The target is peptidase inhibitor I78 from *Tardibacter chloracetimidivorans*; the sequence shown may be one domain of it.

Target sequence: MNRLAVLSVAGLLASCATASPPIPEPTGNCDASKGQFAVNQSYTVELAASVQESTGSRAMRVTRPGQAVTMDFRQDRVNVELDENDKIVRVTCG

Starting nanobody, numbered sequentially from its first residue: QVQLVESGGGLVQAGGSLRLSCAASGSISIIYVAGWYRQAPGKQRELVAAITGRGRTIYADSVKGRFTLSRDNAKNTVYLQMNSLKPEDTAVYYCNVIALKTYWGQGTQVTVSS

Folding the sequences together gives this model.
């Protein structure tokens, strides 16, 4: 029996590294509470993508002051509201 | 308390390669975005590459096809493989992690000589 095989088995002991939890797959049922980390941050494409993911949304709408929006409600859509300086001020569902 | 430890920067000739890494120490909850920004002298900081929590990658147009962002969730580490480096890639590169709070590394210098 090769002594290297014993060392390899010992090296395969359970890792102690702590991984960050994964963001769950989207359900299409928007949960705005999962997007609040982005409020007060400047809008970027990567931040918005992560808001859509974390809220479980399949759709996203970004709005600016004075922008007209439809009055419909979509359960699968997150709304990201910006101020005049492109800072995210609100994350809602609908 | 979280600290980001950047490594892999340095001096390289044009056409060469470097691999940056950014390891998070301490307790981090959900990571929503991780990536790299860079700032050259006299310029504004710009996105280089980012990866979302579900693995969607976003690259600056200037680096597409040359740089590859990846991560190792078991080690809470994100890597930037930089190939075909050009003098215009010379900058300080900053790791950025967005979790419940936003964290920035102190920066690592990348210098590409012609």
């Amino acid at each position: 029996m090769n002594r290297l095989a014993v060392l390899s088995v010992a090296g395969l002991l359970a890792s102690c590294a702590t991984a960050s939890p994964p963001i769950p797959e989207p359900t299409g049922n928007c949960d705005a509470s999962k997007g609040q980390f982005a409020v007060n941050q400047s809008y970027t494409v990567e931040l918005a993508a992560s808001v859509q993911e974390s809220t479980g949304s399949r759709a996203m709408r970004v709005t600016r002051p004075g922008q007209a929006v439809t009055m419909d409600f979509r359960q699968d859509r997150v709304n990201v509201e910006l101020d005049e300086n492109d800072k995210i001020v609100r994350v809602t569902c609908g | 308390q979280v600290q980001l430890v950047e490594s892999g920067g340095g001096l390289v000739q044009a056409g060469g390669s470097l691999r940056l890494s950014c390891a998070a120490s301490g307790s981090i909850s959900i990571i929503y975005v991780a990536g790299w920004y860079r700032q050259a002298p006299g310029k504004q900081r710009e996105l280089v590459a980012a990866i979302t929590g579900r693995g969607r990658t976003i690259y600056a147009d200037s680096v597409k096809g040359r740089f590859t962002l990846s991560r190792d969730n078991a080690k809470n580490t994100v890597y930037l493989q930089m190939n075909s480096l050009k003098p215009e890639d010379t900058a300080v590169y900053y790791c950025n992690v967005i979790a419940l709070k936003t964290y920035w590394g102190q920066g690592t210098q990348v210098t590409v000589s012609s």

Every structure and outcome below is computed, not measured: a structure prediction model's interface score, rather than a laboratory assay, decides whether an edit counts as better or worse.

### Round 1: V33R

The first edit, V33R, replaces a mid-sized nonpolar side chain with a long, positively charged one in CDR1, the first of the nanobody's three binding loops. The variant ranks lower than the starting design, which remains the reference.

In the reference, the binder's Val33 rests against the target's Glu46, a helix residue. With Arg33 the model no longer settles on a placement it trusts, so no new contacts can be read. Opposite charges might have been expected to help here, since arginine is positive and glutamate negative. A likely reason they don't is size: arginine is much bulkier than the valine it replaces.

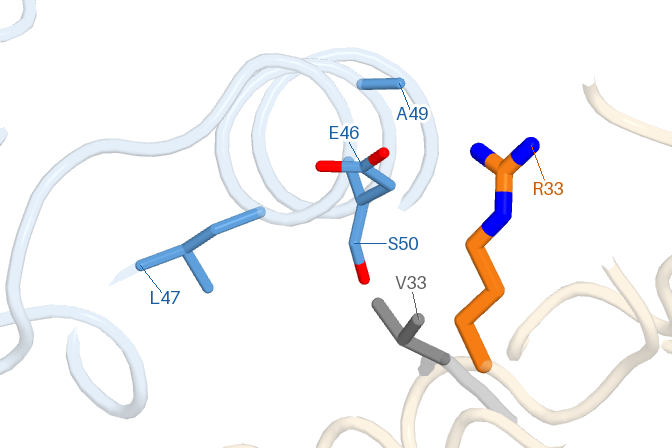
Close-up of V33R, with the old side chain in gray, the new one in orange and the target's Glu46, Leu47, Ala49 and Ser50 in blue. These views use one predicted model apiece and draw its polar contacts as dashes; the text follows the consensus of the predictions, so the two can differ.

### Round 2: Y32I

One position earlier in CDR1, Y32I exchanges an aromatic side chain for a branched aliphatic one. The modelled interface deteriorates, and the starting design is kept as the reference.

Binder Tyr32 packs against target Phe37, ring near ring. Isoleucine is still greasy, but it is not aromatic, and the model finds no dependable pose for the variant. The inference is that general nonpolar character is not enough beside Phe37, and that the aromatic ring contributes something isoleucine cannot replace.

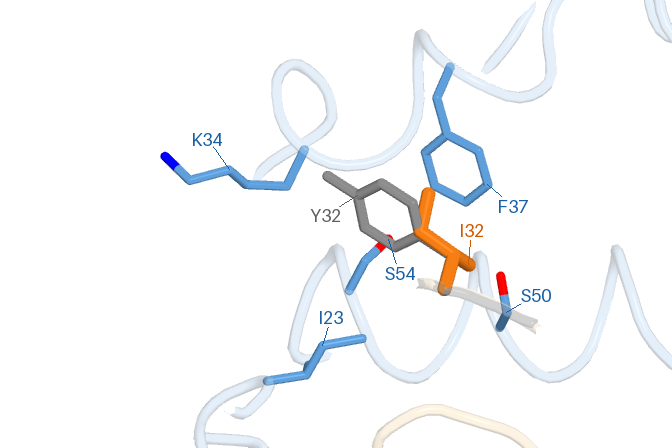
Close-up of Y32I, laid onto the earlier design's pose, with the target's Ile23, Lys34, Phe37, Ser50 and Ser54.

### Round 3: Y32E

The same position is edited again, this time to a negatively charged residue: Y32E. This variant too is predicted to bind more weakly than the reference, which does not change.

The contact at stake is the same one, between the binder's Tyr32 and the target's Phe37. Glutamate offers neither a ring nor a nonpolar surface, and once more the predicted complex is too uncertain to yield contacts. A charged side chain is probably a poor partner for the nonpolar ring of Phe37.

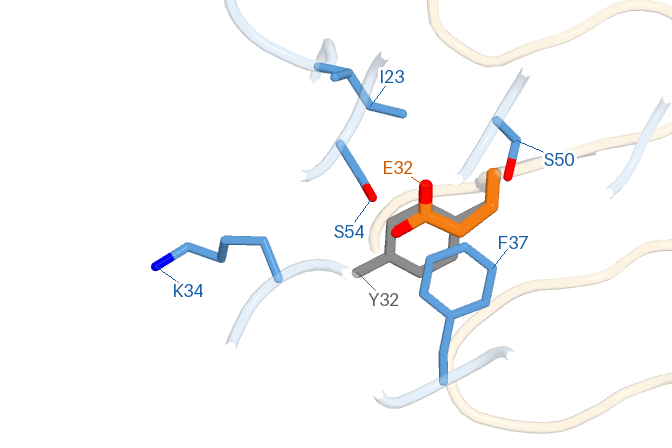
Close-up of Y32E, laid onto the earlier design's pose, with the target's Ile23, Lys34, Phe37, Ser50 and Ser54.

### Round 4: I30F, V33R and R54D

Three edits arrive together: I30F and V33R in CDR1, and R54D in CDR2, the second binding loop. The combination underperforms the reference in silico, so the starting design stands.

Ile30 has no steady contact with the target, while Val33 touches Glu46. Arg54 is far busier. Its side chain hydrogen-bonds to the target's backbone at Ile23 and Pro24 and forms a salt bridge with Glu25, its backbone hydrogen-bonds to Glu53, and it packs against all four of these residues. Asp54 reverses the charge, and a negative side chain would be expected to repel Glu25 and Glu53. That is a plausible contribution, but the model gives no reliable pose, and V33R has already ranked lower by itself. The share owed to each edit cannot be separated.

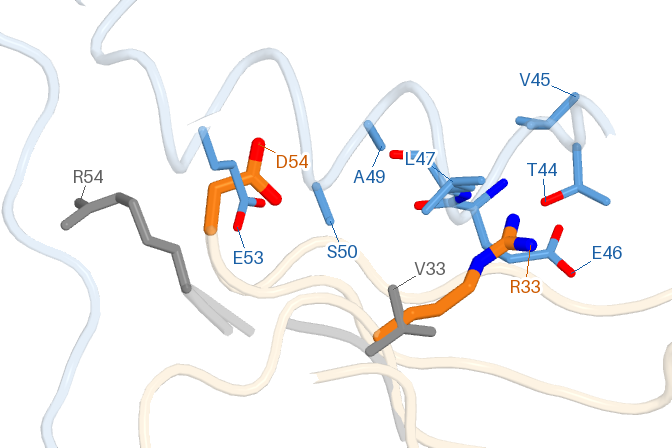
Close-up of R54D and V33R, laid onto the earlier design's pose, with the target's Thr44, Val45, Glu46, Leu47, Ala49, Ser50 and Glu53.

### Round 5: I31L and Y32F

Two neighbouring CDR1 residues change: I31L, a swap between similar nonpolar side chains, and Y32F, which removes only tyrosine's hydroxyl group. The pair is expected to reduce affinity, and the reference is again unchanged.

Ile31 makes no steady contact with the target. Phe32 keeps the aromatic ring that could face target Phe37, yet the model cannot place the variant with confidence. The recorded contacts do not explain this result: they show packing by Tyr32 but no hydrogen bond from its hydroxyl. With two edits made at once, it also remains open which of them matters.

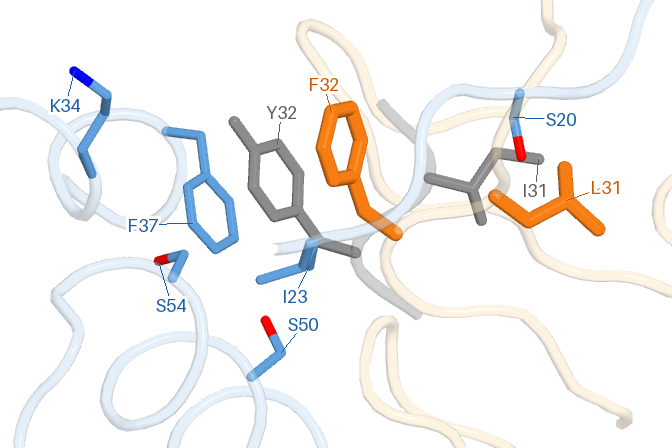
Close-up of Y32F and I31L, laid onto the earlier design's pose, with the target's Ser20, Ile23, Lys34, Phe37, Ser50 and Ser54.

### Round 6: R54F, A99S and L100S

This round joins one CDR2 edit, R54F, to two in CDR3, the third binding loop: A99S and L100S. The modelled interface improves, and the triple variant becomes the new reference.

The binder shifts in its predicted pose. Arg54 had held several polar contacts, including the salt bridge with Glu25. Phe54 gives those up and packs instead on the target's Pro24 and Glu53. In CDR3, Ala99 made only marginal contact with Phe37, whereas the backbone of Ser99 now hydrogen-bonds to Gln41. Ser100 comes just within reach of Gln41, where Leu100 had no steady partner. Elsewhere, binder Arg56 gains packing against Ile23.

An aromatic side chain suits a nonpolar residue such as Pro24, which may be part of the gain. The three edits came together, though, and the whole pose moved, so none can be given the credit.

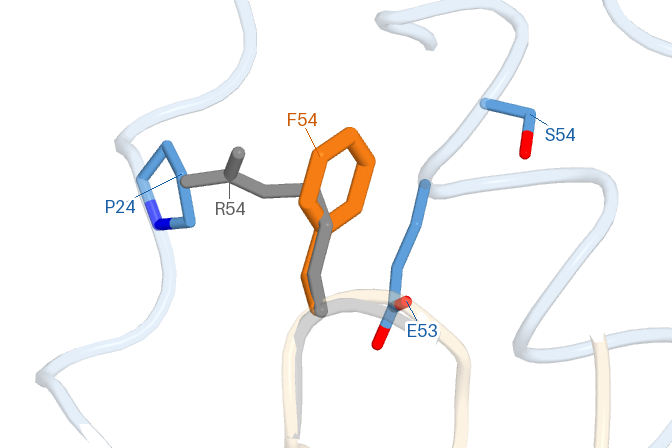
Close-up of R54F, with the old binder laid onto the new pose and the target's Pro24, Glu53 and Ser54.

### Round 7: A50K, S99H and K101M

Built on the new reference, this variant carries A50K in CDR2 with S99H and K101M in CDR3. It ranks far lower, and the reference from Round 6 is retained.

Ala50 is a small residue lying against the target's Glu46. Ser99 contributes its backbone hydrogen bond to Gln41, and Lys101 only grazes that same glutamine. None of the replacements can be placed reliably. Lysine carries a charge opposite to that of Glu46, but it is also much larger than alanine, and crowding there is one possible cause. The round does not isolate it from the two CDR3 edits.

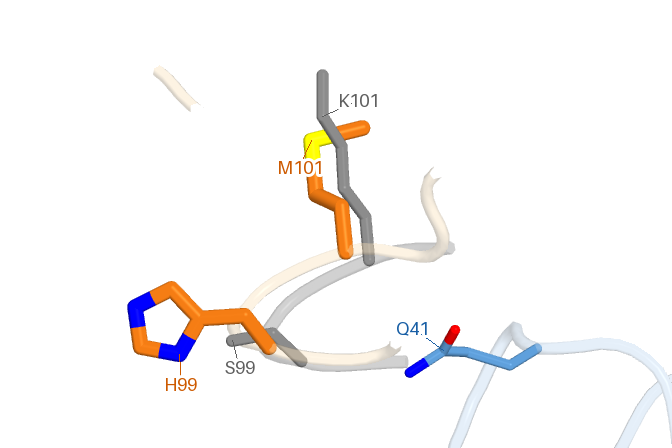
Close-up of S99H and K101M, laid onto the earlier design's pose, with the target's Gln41.

### Round 8: V33A

Position 33 returns with a smaller change, V33A, which trims the side chain while keeping it nonpolar. The variant performs about as well as the reference in silico, and the reference keeps Val33.

Ala33 still packs on target Glu46. Around it, contacts are traded. Leu47 moves its packing from Glu46 to Val45, and Ile58 loses its contact with Glu46, while Asn96 gains a hydrogen bond to Glu46 and Ile98 begins to pack there. Losses and gains seem roughly to balance. Together with the poor showing of Arg33, this suggests that the spot tolerates a small nonpolar side chain better than a long charged one.

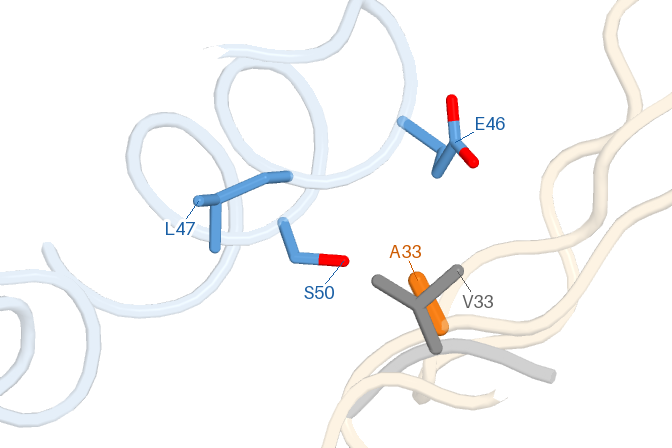
Close-up of V33A, with the target's Glu46, Leu47 and Ser50.

### Round 9: Y32F, F54Y and S99E

Three edits are tested together: Y32F in CDR1, F54Y in CDR2 and S99E in CDR3. The modelled interface deteriorates, leaving the reference as it was.

In the current pose, Tyr32 packs on Phe37 and its backbone hydrogen-bonds to the target's Ser50. Phe54 packs on Pro24 and Glu53, and the backbone of Ser99 hydrogen-bonds to Gln41. All three replacements lack a confident placement. Two of the edits merely remove or add a hydroxyl on an aromatic ring, whereas S99E introduces a negative charge. That makes S99E the largest chemical change, but not a proven cause, because nothing here separates the three.

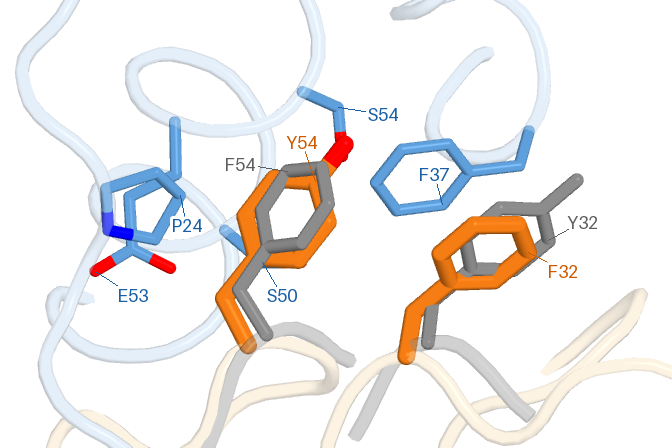
Close-up of F54Y and Y32F, with the target's Pro24, Phe37, Ser50, Glu53 and Ser54.

### Round 10: T52R and G55D

Both edits fall in CDR2: T52R puts a long charged side chain in place of a compact polar one, and G55D gives a side chain to a glycine. The pair is predicted to bind much more weakly, and it is not carried forward.

Thr52 is well engaged in the reference, packing on the target's Ala49, Ser50 and Glu53 and hydrogen-bonding to Glu53. Gly55 has only slight contact with Ser20 and Ile23. No trustworthy pose emerges for the variant. Since both edits add bulk to a loop lying close to the target, crowding is a reasonable inference, although the damage cannot be assigned to either one.

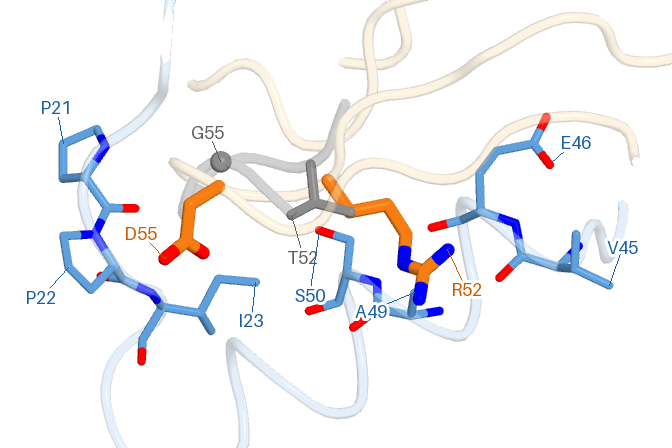
Close-up of T52R and G55D, laid onto the earlier design's pose, with the target's Pro21, Pro22, Ile23, Val45, Glu46, Ala49 and Ser50.

### Round 11: G53R

A single CDR2 edit, G53R, turns a residue without a side chain into a long, positively charged one. The variant outperforms the reference in silico and takes its place.

Gly53 had only light contact with Ser50 and Glu53 of the target, and Arg53 itself still makes only light contact with Glu53. The clearer gain is next door, where the backbone of binder Phe54 now hydrogen-bonds to Glu53. Against that, Arg56 loses its packing on Ile23. A positive charge near the negative Glu53 is favourable in principle and may contribute, even without a recorded salt bridge.

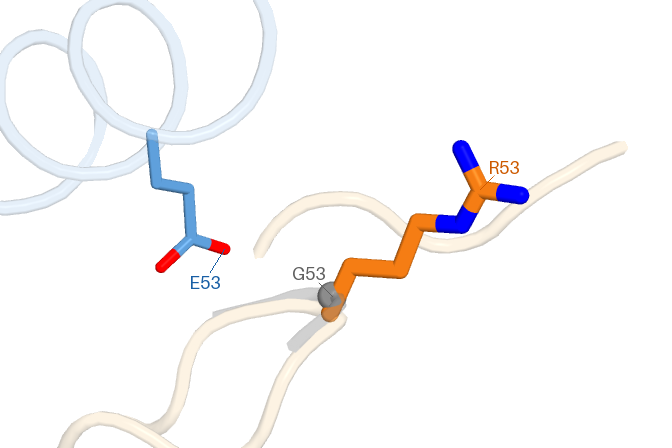
Close-up of G53R, with the target's Glu53.

### Round 12: Y32S, T52S and N96V

The next variant combines Y32S in CDR1, T52S in CDR2 and N96V in CDR3. It ranks far below the reference, which therefore still carries Tyr32, Thr52 and Asn96.

Tyr32 supplies packing on Phe37 and a backbone hydrogen bond to Ser50. Thr52 packs on Ala49, Ser50 and Glu53 and hydrogen-bonds to Glu53, while Asn96 sits at the edge of contact with Glu46. The model commits to no pose for the variant. Serine at position 32 has no ring to set against Phe37, a likely part of the loss, but the other two edits may contribute as well.

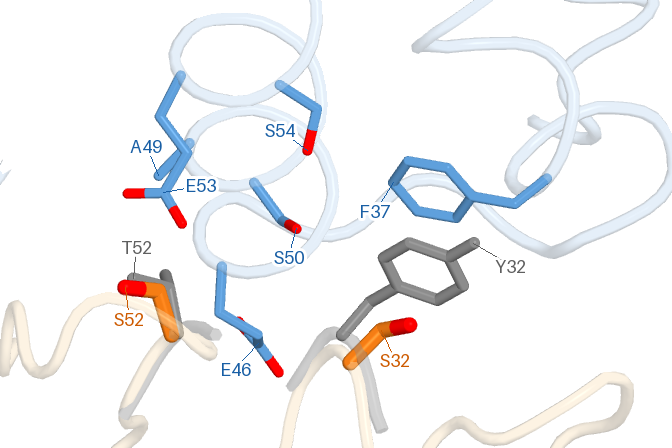
Close-up of Y32S and T52S, laid onto the earlier design's pose, with the target's Phe37, Glu46, Ala49, Ser50, Glu53 and Ser54.

### Round 13: S29G and A34G

Two CDR1 residues become glycine at once, S29G and A34G. The double variant ranks higher than the reference and replaces it.

Neither Ser29 nor Ala34 had a steady contact with the target, and neither glycine gains one. The contacts therefore do not explain the improvement. Glycine makes a chain more flexible, but nothing in the predicted interface shows that this is the reason, and the two edits are not separated.

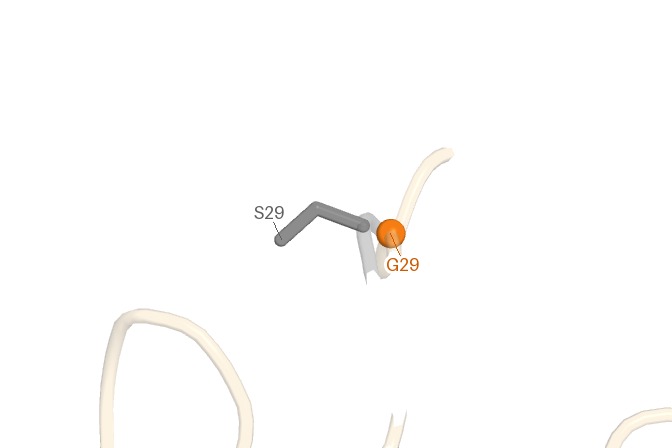
Close-up of S29G; no target residue lies close enough to be drawn.

### Round 14: S100R

Position 100 in CDR3, now serine, is changed to a long, positively charged residue: S100R. The edit is expected to enhance affinity, and the variant becomes the reference.

Ser100 had made slight contact with the target's Phe37 and Gln41. At Arg100 the backbone, not the new side chain, hydrogen-bonds to Gln41. Binder Arg56 also recovers its packing on Ile23. These two contacts fit the better ranking, but they do not show what the charged side chain itself contributes.

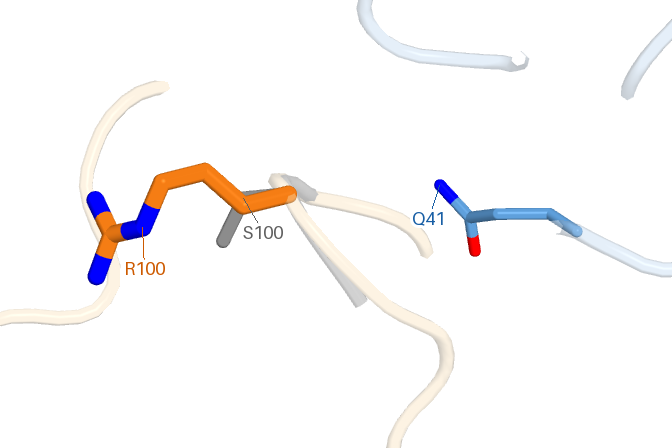
Close-up of S100R, with the target's Gln41.

### Round 15: G55N

In CDR2, G55N gives the glycine at position 55 a polar, uncharged side chain. The variant is predicted to bind more weakly, so Gly55 stays in the reference.

Gly55 lightly touches target Ile23, and Asn55 has no steady contact at all. Arg56, its neighbour, loses its packing on Ile23, while Thr52 gains packing on Glu53. The gain evidently does not make up for the loss. Asparagine is bulkier than glycine, and that extra size may disturb this part of the loop.

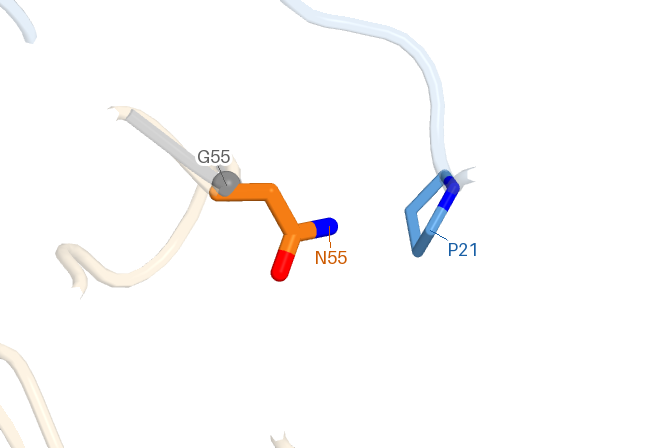
Close-up of G55N, with the target's Pro21.

### Round 16: F54R

The edit F54R exchanges an aromatic side chain in CDR2 for the arginine that the starting design had at this position. The modelled interface deteriorates sharply, and the reference keeps Phe54.

Phe54 packs on the target's Pro24 and Glu53, and its backbone hydrogen-bonds to Glu53. Arg54 preserves the backbone bond and the packing on Glu53 but exchanges Pro24 for Ile23. The salt bridge with Glu25 seen in the starting pose does not reappear. Arg56 also loses Ile23, although Thr52 gains packing on Glu53. In this pose, the nonpolar ring of phenylalanine probably suits Pro24 better than a charged chain does.

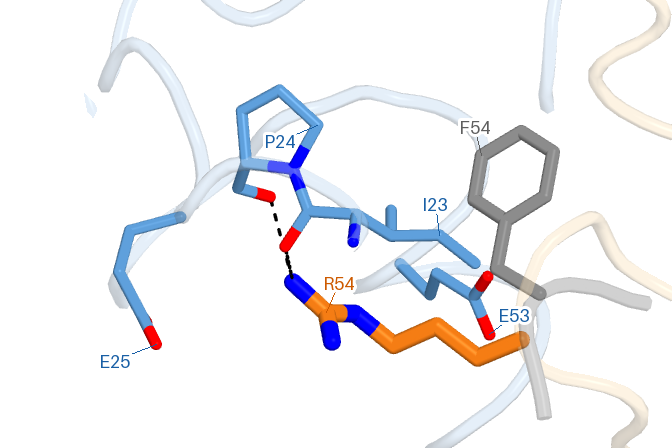
Close-up of F54R, with the target's Ile23, Pro24, Glu25 and Glu53.

### The final design

The best design is the reference reached in Round 14. Compared with the start, it carries S29G, A34G, G53R, R54F, A99S and L100R, and it ranks far higher, with a confidently predicted interface.

Final nanobody sequence: QVQLVESGGGLVQAGGSLRLSCAASGSIGIIYVGGWYRQAPGKQRELVAAITRFGRTIYADSVKGRFTLSRDNAKNTVYLQMNSLKPEDTAVYYCNVISRKTYWGQGTQVTVSS

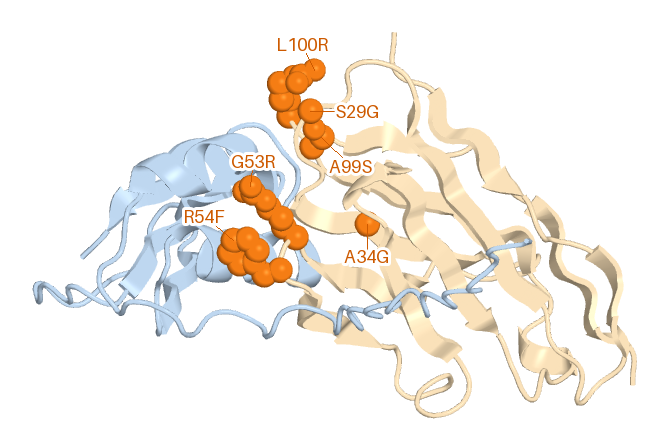
The whole final complex, with the target in pale blue, the binder in pale orange and the side chains that differ from the start as orange spheres.

### What this target wants from a binder

The predictions favor a binder that sets an aromatic residue against Phe37, small or nonpolar side chains against Glu46, and a closely fitting CDR2 against Pro24 and Glu53.

At position 32, tyrosine is the choice to keep. Isoleucine and glutamate each rank lower alone; phenylalanine and serine also appear in weaker variants, but only alongside other edits. Position 33 suits a small nonpolar residue, with valine and alanine about equal and arginine worse. Alanine at 50 and threonine at 52 are best left alone, though with less certainty, since their replacements were tried only in combinations.

In the rest of CDR2, arginine is favored over glycine at 53. Phenylalanine is strongly favored over arginine at 54 in the final pose. Glycine is preferred at 55, where asparagine does worse by itself and aspartate was tried only with another edit.

In CDR3, backbone hydrogen bonds to Gln41 recur at positions 99, 100 and 102. Serine at 99 accompanies an improvement but is never isolated, while arginine at 100 is favored over serine. The glycines at 29 and 34 help as a pair, for reasons the contacts do not reveal.

The main thing to avoid is relying on charge alone. Glu46 looks like an invitation to a positive side chain, yet arginine at 33 ranks lower, and lysine at 50 appears in a much weaker combination. Near Glu53, arginine at 53 is favored, but arginine at 52 belongs to a pair that fares far worse. Where a positive charge sits, and whether there is room for it, seems to matter as much as the charge itself.